Mutating a nanobody against the putative DNA-binding transcriptional regulator AlpA

The target was the putative DNA-binding transcriptional regulator AlpA from Promicromonosporaceae, possibly just one domain of it.

Target sequence: MTVQSIGAQPGRTVPVLLTPEEVADMLRIPVRSLYVQRSAGRPTPPGVKIGRHLRYRLTDVEAWLDEQFGSAA

Starting nanobody, numbered sequentially along the chain: EVQLVESGGGLVQPGGSLRLSCAASGFTVGDDVMSWVRQAPGKGLEWVSYILPGYGTTNYADSVKGRFTISRDNSKNTLYLQMNSLRAEDTASYYCARFDVLALSFDVWGQGTLVTVSS

Backbone model:
Amino acid sequence: MTVQSIGAQPGRTVPVLLTPEEVADMLRIPVRSLYVQRSAGRPTPPGVKIGRHLRYRLTDVEAWLDEQFGSAA
Amino acid sequence: EVQLVESGGGLVQPGGSLRLSCAASGFTVGDDVMSWVRQAPGKGLEWVSYILPGYGTTNYADSVKGRFTISRDNSKNTLYLQMNSLRAEDTASYYCARFDVLALSFDVWGQGTLVTVSS
């Protein structure tokens, strides 16, 4: 069972895990575009496999965006 | 035609505040990744902040975290940058820009507004 938590407990931070669909929605791009870019080896947010499911940490997506903004500027 | 127009720059003393505005036309600011980028005199571009479409998750460069706040008002199709606790090193021309996530580049720029932080 995969549990995604948005709330924080006192003294702990629980990472938010996102599906590829949620990441695509955050960026207002088709999820197919995310998959195509990833399979082509182009820059995409880093993800991890949990079983056979691809998931993204929100903090990793944000760090990746920061890096892309720095490179584009 | 797609256009971004910044306003609100000016002269302010250290520790002061300013609010920059960026009026957009030709597209809806809430549908794209929007950002503020600045250029200090004689220096290159430095990314300041972005706001994501839809829900509007925000992030900031370390140099401005806790002092600057990006926001938007979709009913006015306008992006804002609230700048508090200003420092001399914040002196720059400030540009709003739209970020194309697939191209990983800024595709629409405003003309910029000058912010000078000086005693």

All structures and binding effects here came from computation, not experiment.

1. The first mutant changed the binder's Pro53 to Leu in CDR2 and Phe106 to Trp in CDR3. Pro53 had touched the target's Leu27 and Arg28, and Phe106 its Phe69, Ala72 and Ala73. Together they were predicted to be harmless but no help, so the starting sequence remained the working design. The pose shifted, with Leu53 retaining only Arg28 and Trp106 keeping all three partners. New contacts elsewhere, including the binder's Val33 against the target's Leu27, may have offset the loss.

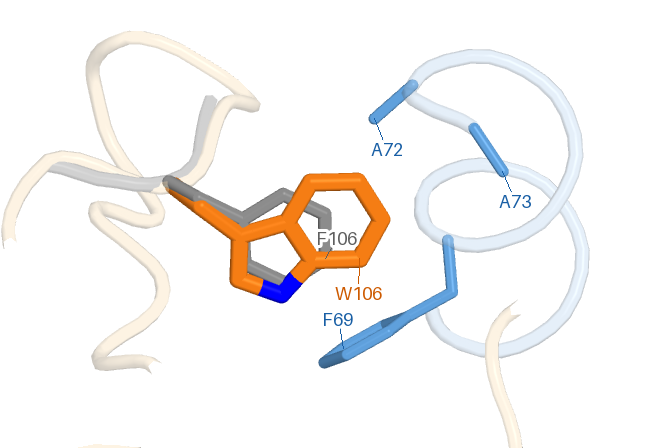
Phe106 to Trp beside the target's Phe69, Ala72 and Ala73, with the old binder laid onto the new pose, the old side chain gray, the new one orange and target residues blue. In every panel, a dashed line is a polar contact in that particular model; a bond that most other predictions lack is treated as absent in the text.

2. Leu52 to Val in CDR2 was paired with Val101 to Trp in CDR3. Leu52 had rested against the target's Met26 and Leu65, and Val101 against its Leu27 and Ile29. Predicted binding was much weaker, and the mutant could not be placed reliably. Shortening one hydrophobic side chain may have left a gap, or enlarging the other may have caused crowding.

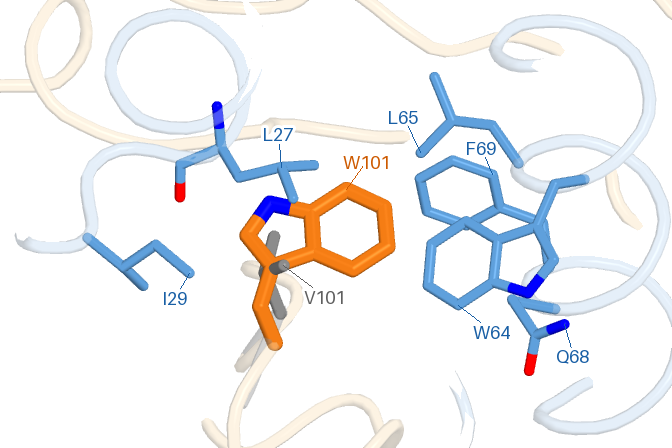
Val101 to Trp among the target's Leu27, Ile29, Trp64, Leu65, Gln68 and Phe69.

3. This mutant combined Asp31 to Ser in CDR1 with Leu102 to Phe in CDR3. Asp31 had formed a salt bridge with the target's Arg28, while Leu102 touched its Ile29 and made a backbone hydrogen bond to its Gln37. The pair came out behind in the prediction, without a dependable pose. Either the lost charge or the bulkier ring could have been responsible.

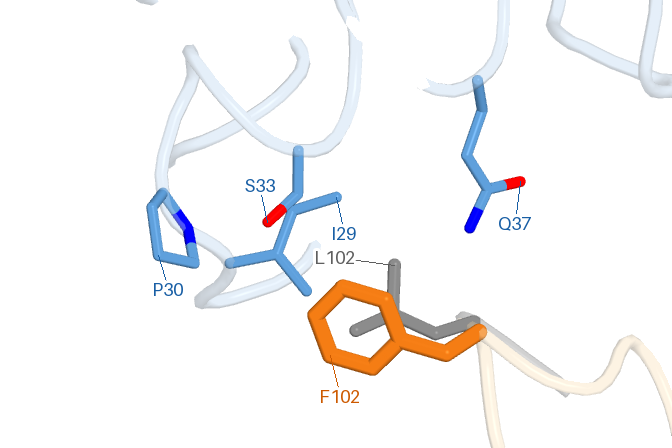
Leu102 to Phe near the target's Ile29, Pro30, Ser33 and Gln37.

4. A single CDR3 mutation, Phe99 to Val, replaced a ring that lay against the target's Gln68 and Phe69. The calculation strongly disfavored it and settled on no convincing arrangement. Valine is also hydrophobic, but it was probably too short to cover those helix residues as a broad aromatic face could.

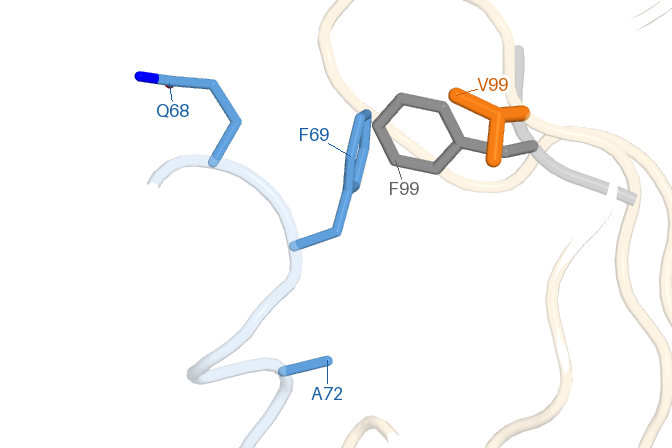
Phe99 to Val beside the target's Gln68, Phe69 and Ala72.

5. Two CDR3 residues traded identities, Leu104 to Phe and Phe106 to Leu. Leu104 had nestled among the target's Pro43, Trp64 and Gln68, and Phe106 had covered its Phe69, Ala72 and Ala73. The modelled interface deteriorated sharply, leaving the pose uncertain. The amino acid composition was unchanged, so shape at one or both sites probably mattered more than overall hydrophobicity.

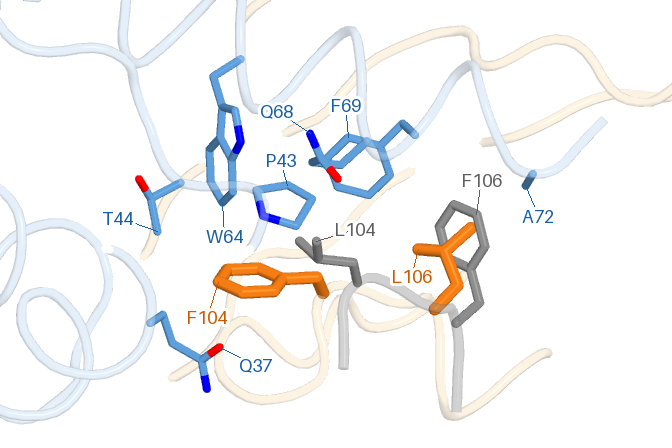
Leu104 to Phe and Phe106 to Leu with the target's Gln37, Pro43, Thr44, Trp64, Gln68, Phe69 and Ala72.

6. Phe99 to Trp and Phe106 to Thr altered two binder rings that both touched the target's Phe69, the first also meeting its Gln68 and the second its Ala72 and Ala73. The combination was predicted to be harmful. Trp99 kept both partners and added the target's Leu65, whereas Thr106 made no lasting contact. That pointed to the small polar threonine, though neither mutation was tested alone.

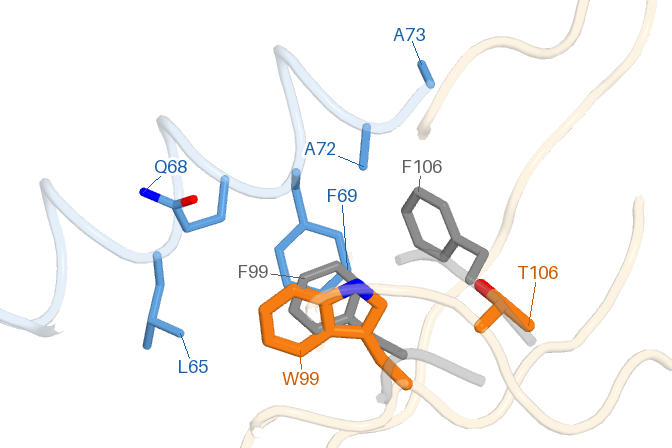
Phe99 to Trp and Phe106 to Thr against the target's Leu65, Gln68, Phe69, Ala72 and Ala73.

7. Asp31 to Ser in CDR1 came with Gly56 to Asp in CDR2. Asp31 had paired with the target's Arg28, and Gly56 had no regular partner. This mutant came out ahead in the prediction and became the working design. Ser31 only grazed Arg28, and Asp56 made no consistent contact. Elsewhere, the binder's Leu52 reached the target's Leu27, its Gly54 formed a backbone-to-backbone hydrogen bond with the target's Met26, and its Tyr55 met the target's Val14. CDR2 may have seated better, though neither mutation could be credited alone. The salt bridge appeared dispensable, making Phe102 the likelier problem in mutant 3.

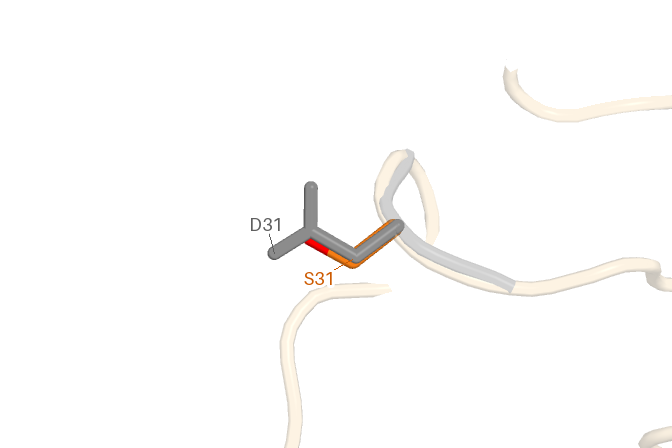
Asp31 to Ser, with the old binder laid onto the new pose and no target residue near enough to draw.

8. The binder next took Gly54 to Pro and Phe106 to Leu. Gly54 had supplied the backbone hydrogen bond with the target's Met26, and Phe106 had lain over its Phe69, Ala72 and Ala73. The calculation heavily disfavored the pair and gave no trustworthy pose. Proline restricts the backbone and lacks an amide hydrogen, so it may have disrupted the loop, but Leu106 could also have contributed.

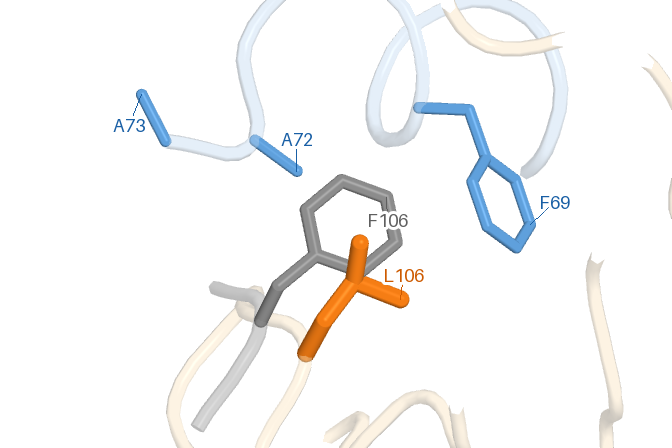
Phe106 to Leu next to the target's Phe69, Ala72 and Ala73.

9. Leu104 to Gln changed the CDR3 residue tucked against the target's Pro43, Trp64 and Gln68. Predicted binding was far weaker, with no well-defined complex. Glutamine is similar in size, but its amide needs hydrogen-bond partners, which a site lined by proline and tryptophan probably supplied poorly.

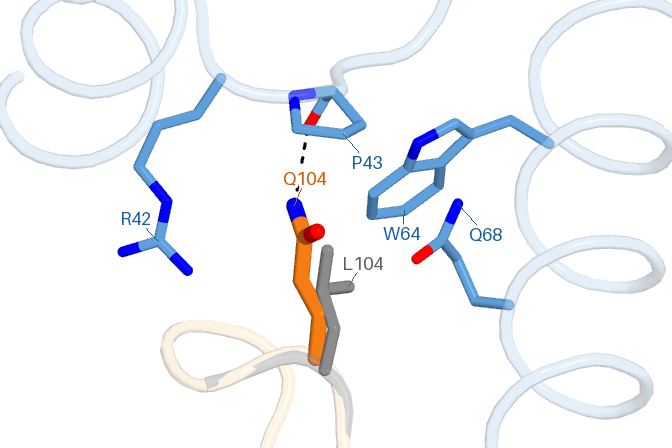
Leu104 to Gln among the target's Arg42, Pro43, Trp64 and Gln68.

10. Pro53 to Ile was combined with Phe106 to Met in the binder. The proline had contacted the target's Leu27 and Arg28, and the phenylalanine its Phe69, Ala72 and Ala73. This mutant fell far behind in the prediction, and its placement was unresolved. Mutant 1 had tolerated substitutions at both positions, so the trouble may have been isoleucine's branching near the backbone, methionine's lack of a flat ring, or both.

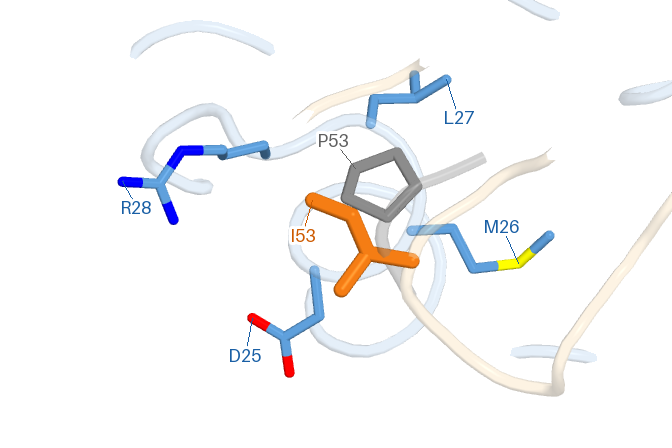
Pro53 to Ile near the target's Asp25, Met26, Leu27 and Arg28.

11. Phe106 to Ser, on its own, removed the binder's ring from the target's Phe69, Ala72 and Ala73. The modelled interface deteriorated. Like threonine earlier, serine held no stable contact, suggesting that the position needed a large nonpolar surface. The drop was smaller than in the pairs containing Leu106 or Met106, so loss of the ring alone probably did not explain those.

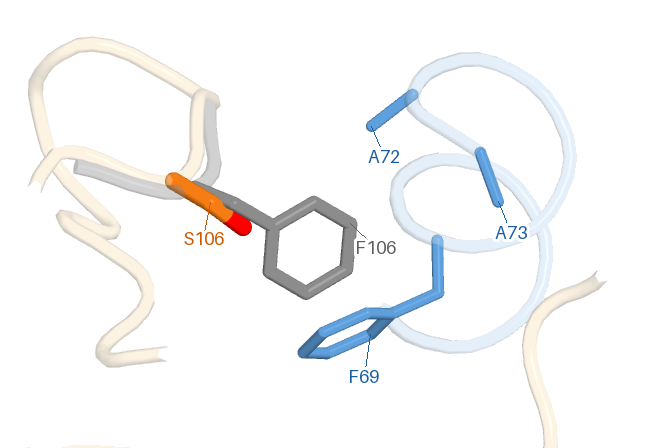
Phe106 to Ser opposite the target's Phe69, Ala72 and Ala73.

12. Asp56 to Trp replaced a CDR2 residue that had no persistent partner on the target. The mutation was predicted to be harmful. Trp56 did reach the target's Val14, Leu18, Glu22 and Met26, but the binder's Tyr55 lost the target's Pro15. The large ring may have competed with its neighbor for the same surface, so that more contact at one position made for a poorer overall fit.

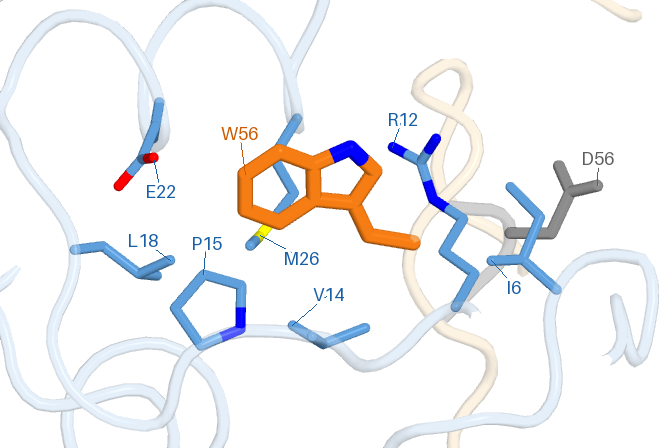
Asp56 to Trp with the target's Ile6, Arg12, Val14, Pro15, Leu18, Glu22 and Met26.

13. Ser31 to Leu altered the CDR1 residue that just brushed the target's Arg28. Predicted binding was essentially unchanged, and the working design kept serine. Leucine also made only glancing contact with Arg28, so the position probably sat too near the rim for extra hydrophobic bulk to matter.

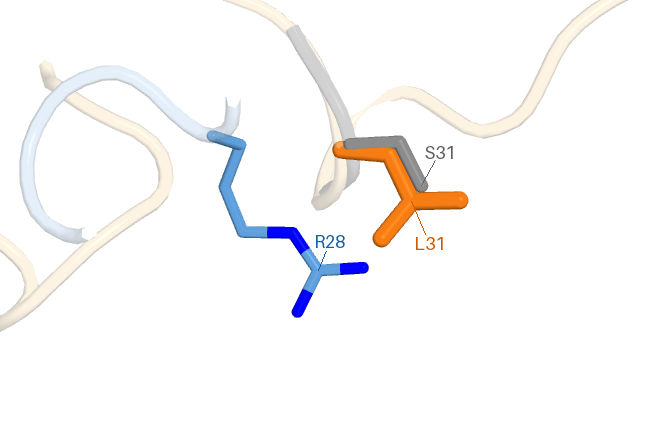
Ser31 to Leu near the target's Arg28.

14. Ser35 to Leu changed a small polar CDR1 residue touching the target's Phe69. The modelled interface improved, and this mutant became the working design. Leu35 met the same ring, probably covering it more fully with a nonpolar surface. That apparently outweighed two losses, the contact of the binder's Tyr50 with the target's Leu65 and the hydrogen bond of its Asn59 to the target's Asp66.

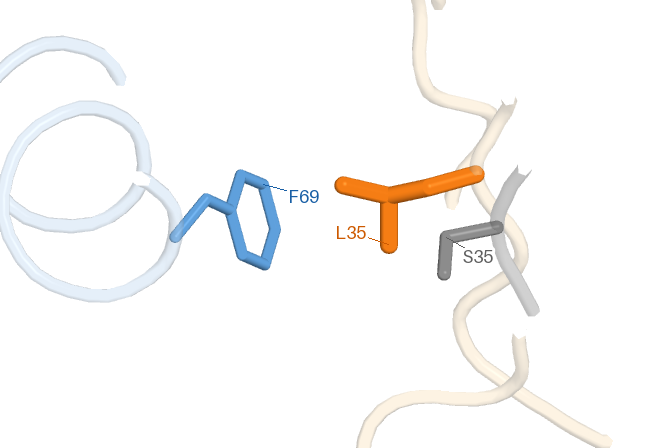
Ser35 to Leu beside the target's Phe69.

15. Tyr55 to Lys in CDR2 accompanied Phe99 to Leu in CDR3. Tyr55 had lain against the target's Arg12, Val14, Pro15 and Met26, with a backbone-to-backbone hydrogen bond to its Ala8, while Phe99 touched its Gln68 and Phe69. The pair was predicted to be very harmful, and no reliable pose emerged. Two aromatic surfaces disappeared at once, and lysine may also have been repelled by Arg12, so the blame could not be divided.

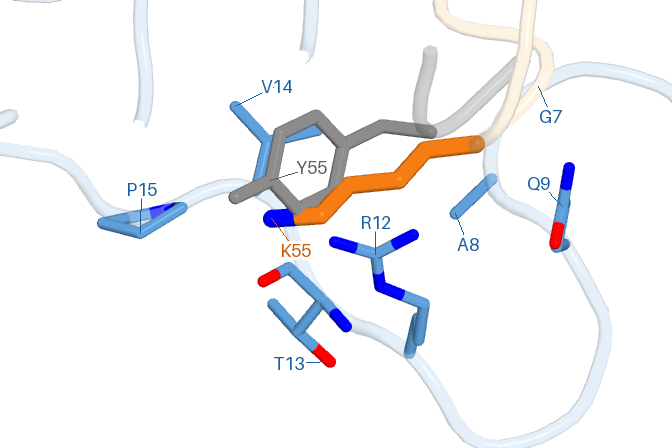
Tyr55 to Lys, with the mutant laid onto the earlier design's pose, beside the target's Gly7, Ala8, Gln9, Arg12, Thr13, Val14 and Pro15.

16. Gly54 to Tyr and Tyr55 to Asn changed adjacent CDR2 residues. Gly54 had hydrogen-bonded to the backbone of the target's Met26, and Tyr55 had engaged its Ala8, Arg12, Val14, Pro15 and Met26. The calculation disfavored this mutant by a wide margin. The pose moved, with Tyr54 touching the target's Asp25 and Met26 without the backbone bond and Asn55 finding no steady partner. The binder's Leu52 and Pro53 both lost the target's Leu27. Moving the ring one position along seemingly unseated the loop.

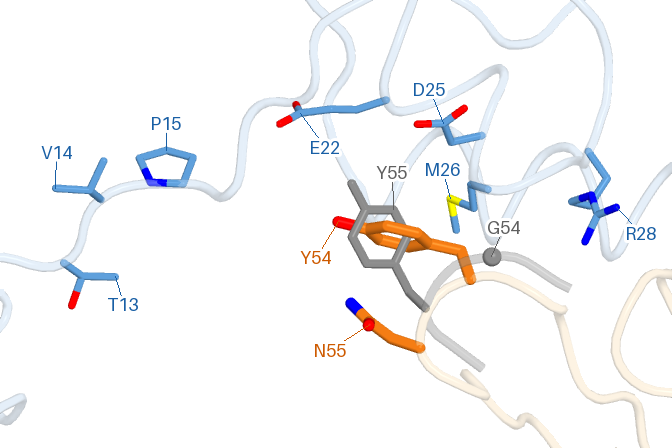
Gly54 to Tyr and Tyr55 to Asn with the target's Thr13, Val14, Pro15, Glu22, Asp25, Met26 and Arg28.

The best design overall was mutant 14, carrying Asp31 to Ser, Ser35 to Leu and Gly56 to Asp. It came out far ahead of the start in the prediction, although its modelled interface was only moderately certain.

Final sequence: EVQLVESGGGLVQPGGSLRLSCAASGFTVGSDVMLWVRQAPGKGLEWVSYILPGYDTTNYADSVKGRFTISRDNSKNTLYLQMNSLRAEDTASYYCARFDVLALSFDVWGQGTLVTVSS

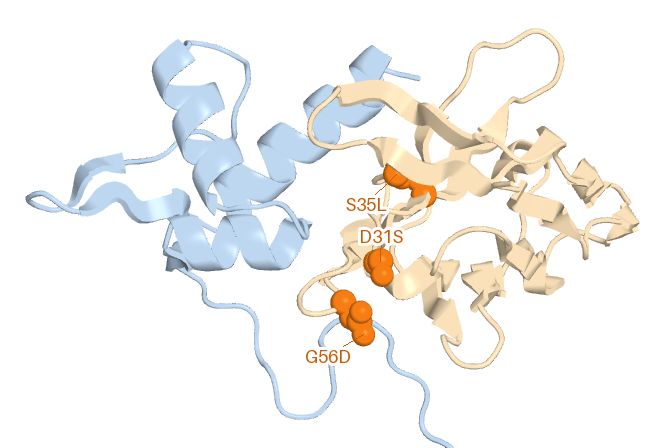
The whole final complex, with the target pale blue, the binder pale orange and the side chains that differ from the start as orange spheres.

The predictions favored a binder that surrounded the target's Phe69 with nonpolar and aromatic side chains, here Val33, Leu35, Trp47, Tyr50 and Phe99. Single mutations supported leucine over serine at binder position 35, phenylalanine over valine at 99, and phenylalanine over serine at 106, near the target's Ala72 and Ala73. At binder position 104, leucine suited the target's Pro43 and Trp64 far better than glutamine.

Along the target's Met26 to Ile29, the predictions favored keeping the binder's Leu52, Pro53, Val101 and Leu102, with Gly54 for the backbone bond and Tyr55 against the target's N-terminal loop, though these were tested only in pairs. The binder's Asp56, whose backbone bonded with the target's Gly7 in the final model, was preferred to tryptophan, while position 31 accepted serine or leucine and seemed not to need a salt bridge. The changes to avoid, by these calculations, were shrinking the aromatic contacts, putting polar groups into the hydrophobic CDR3 sites, and crowding CDR2 around Tyr55.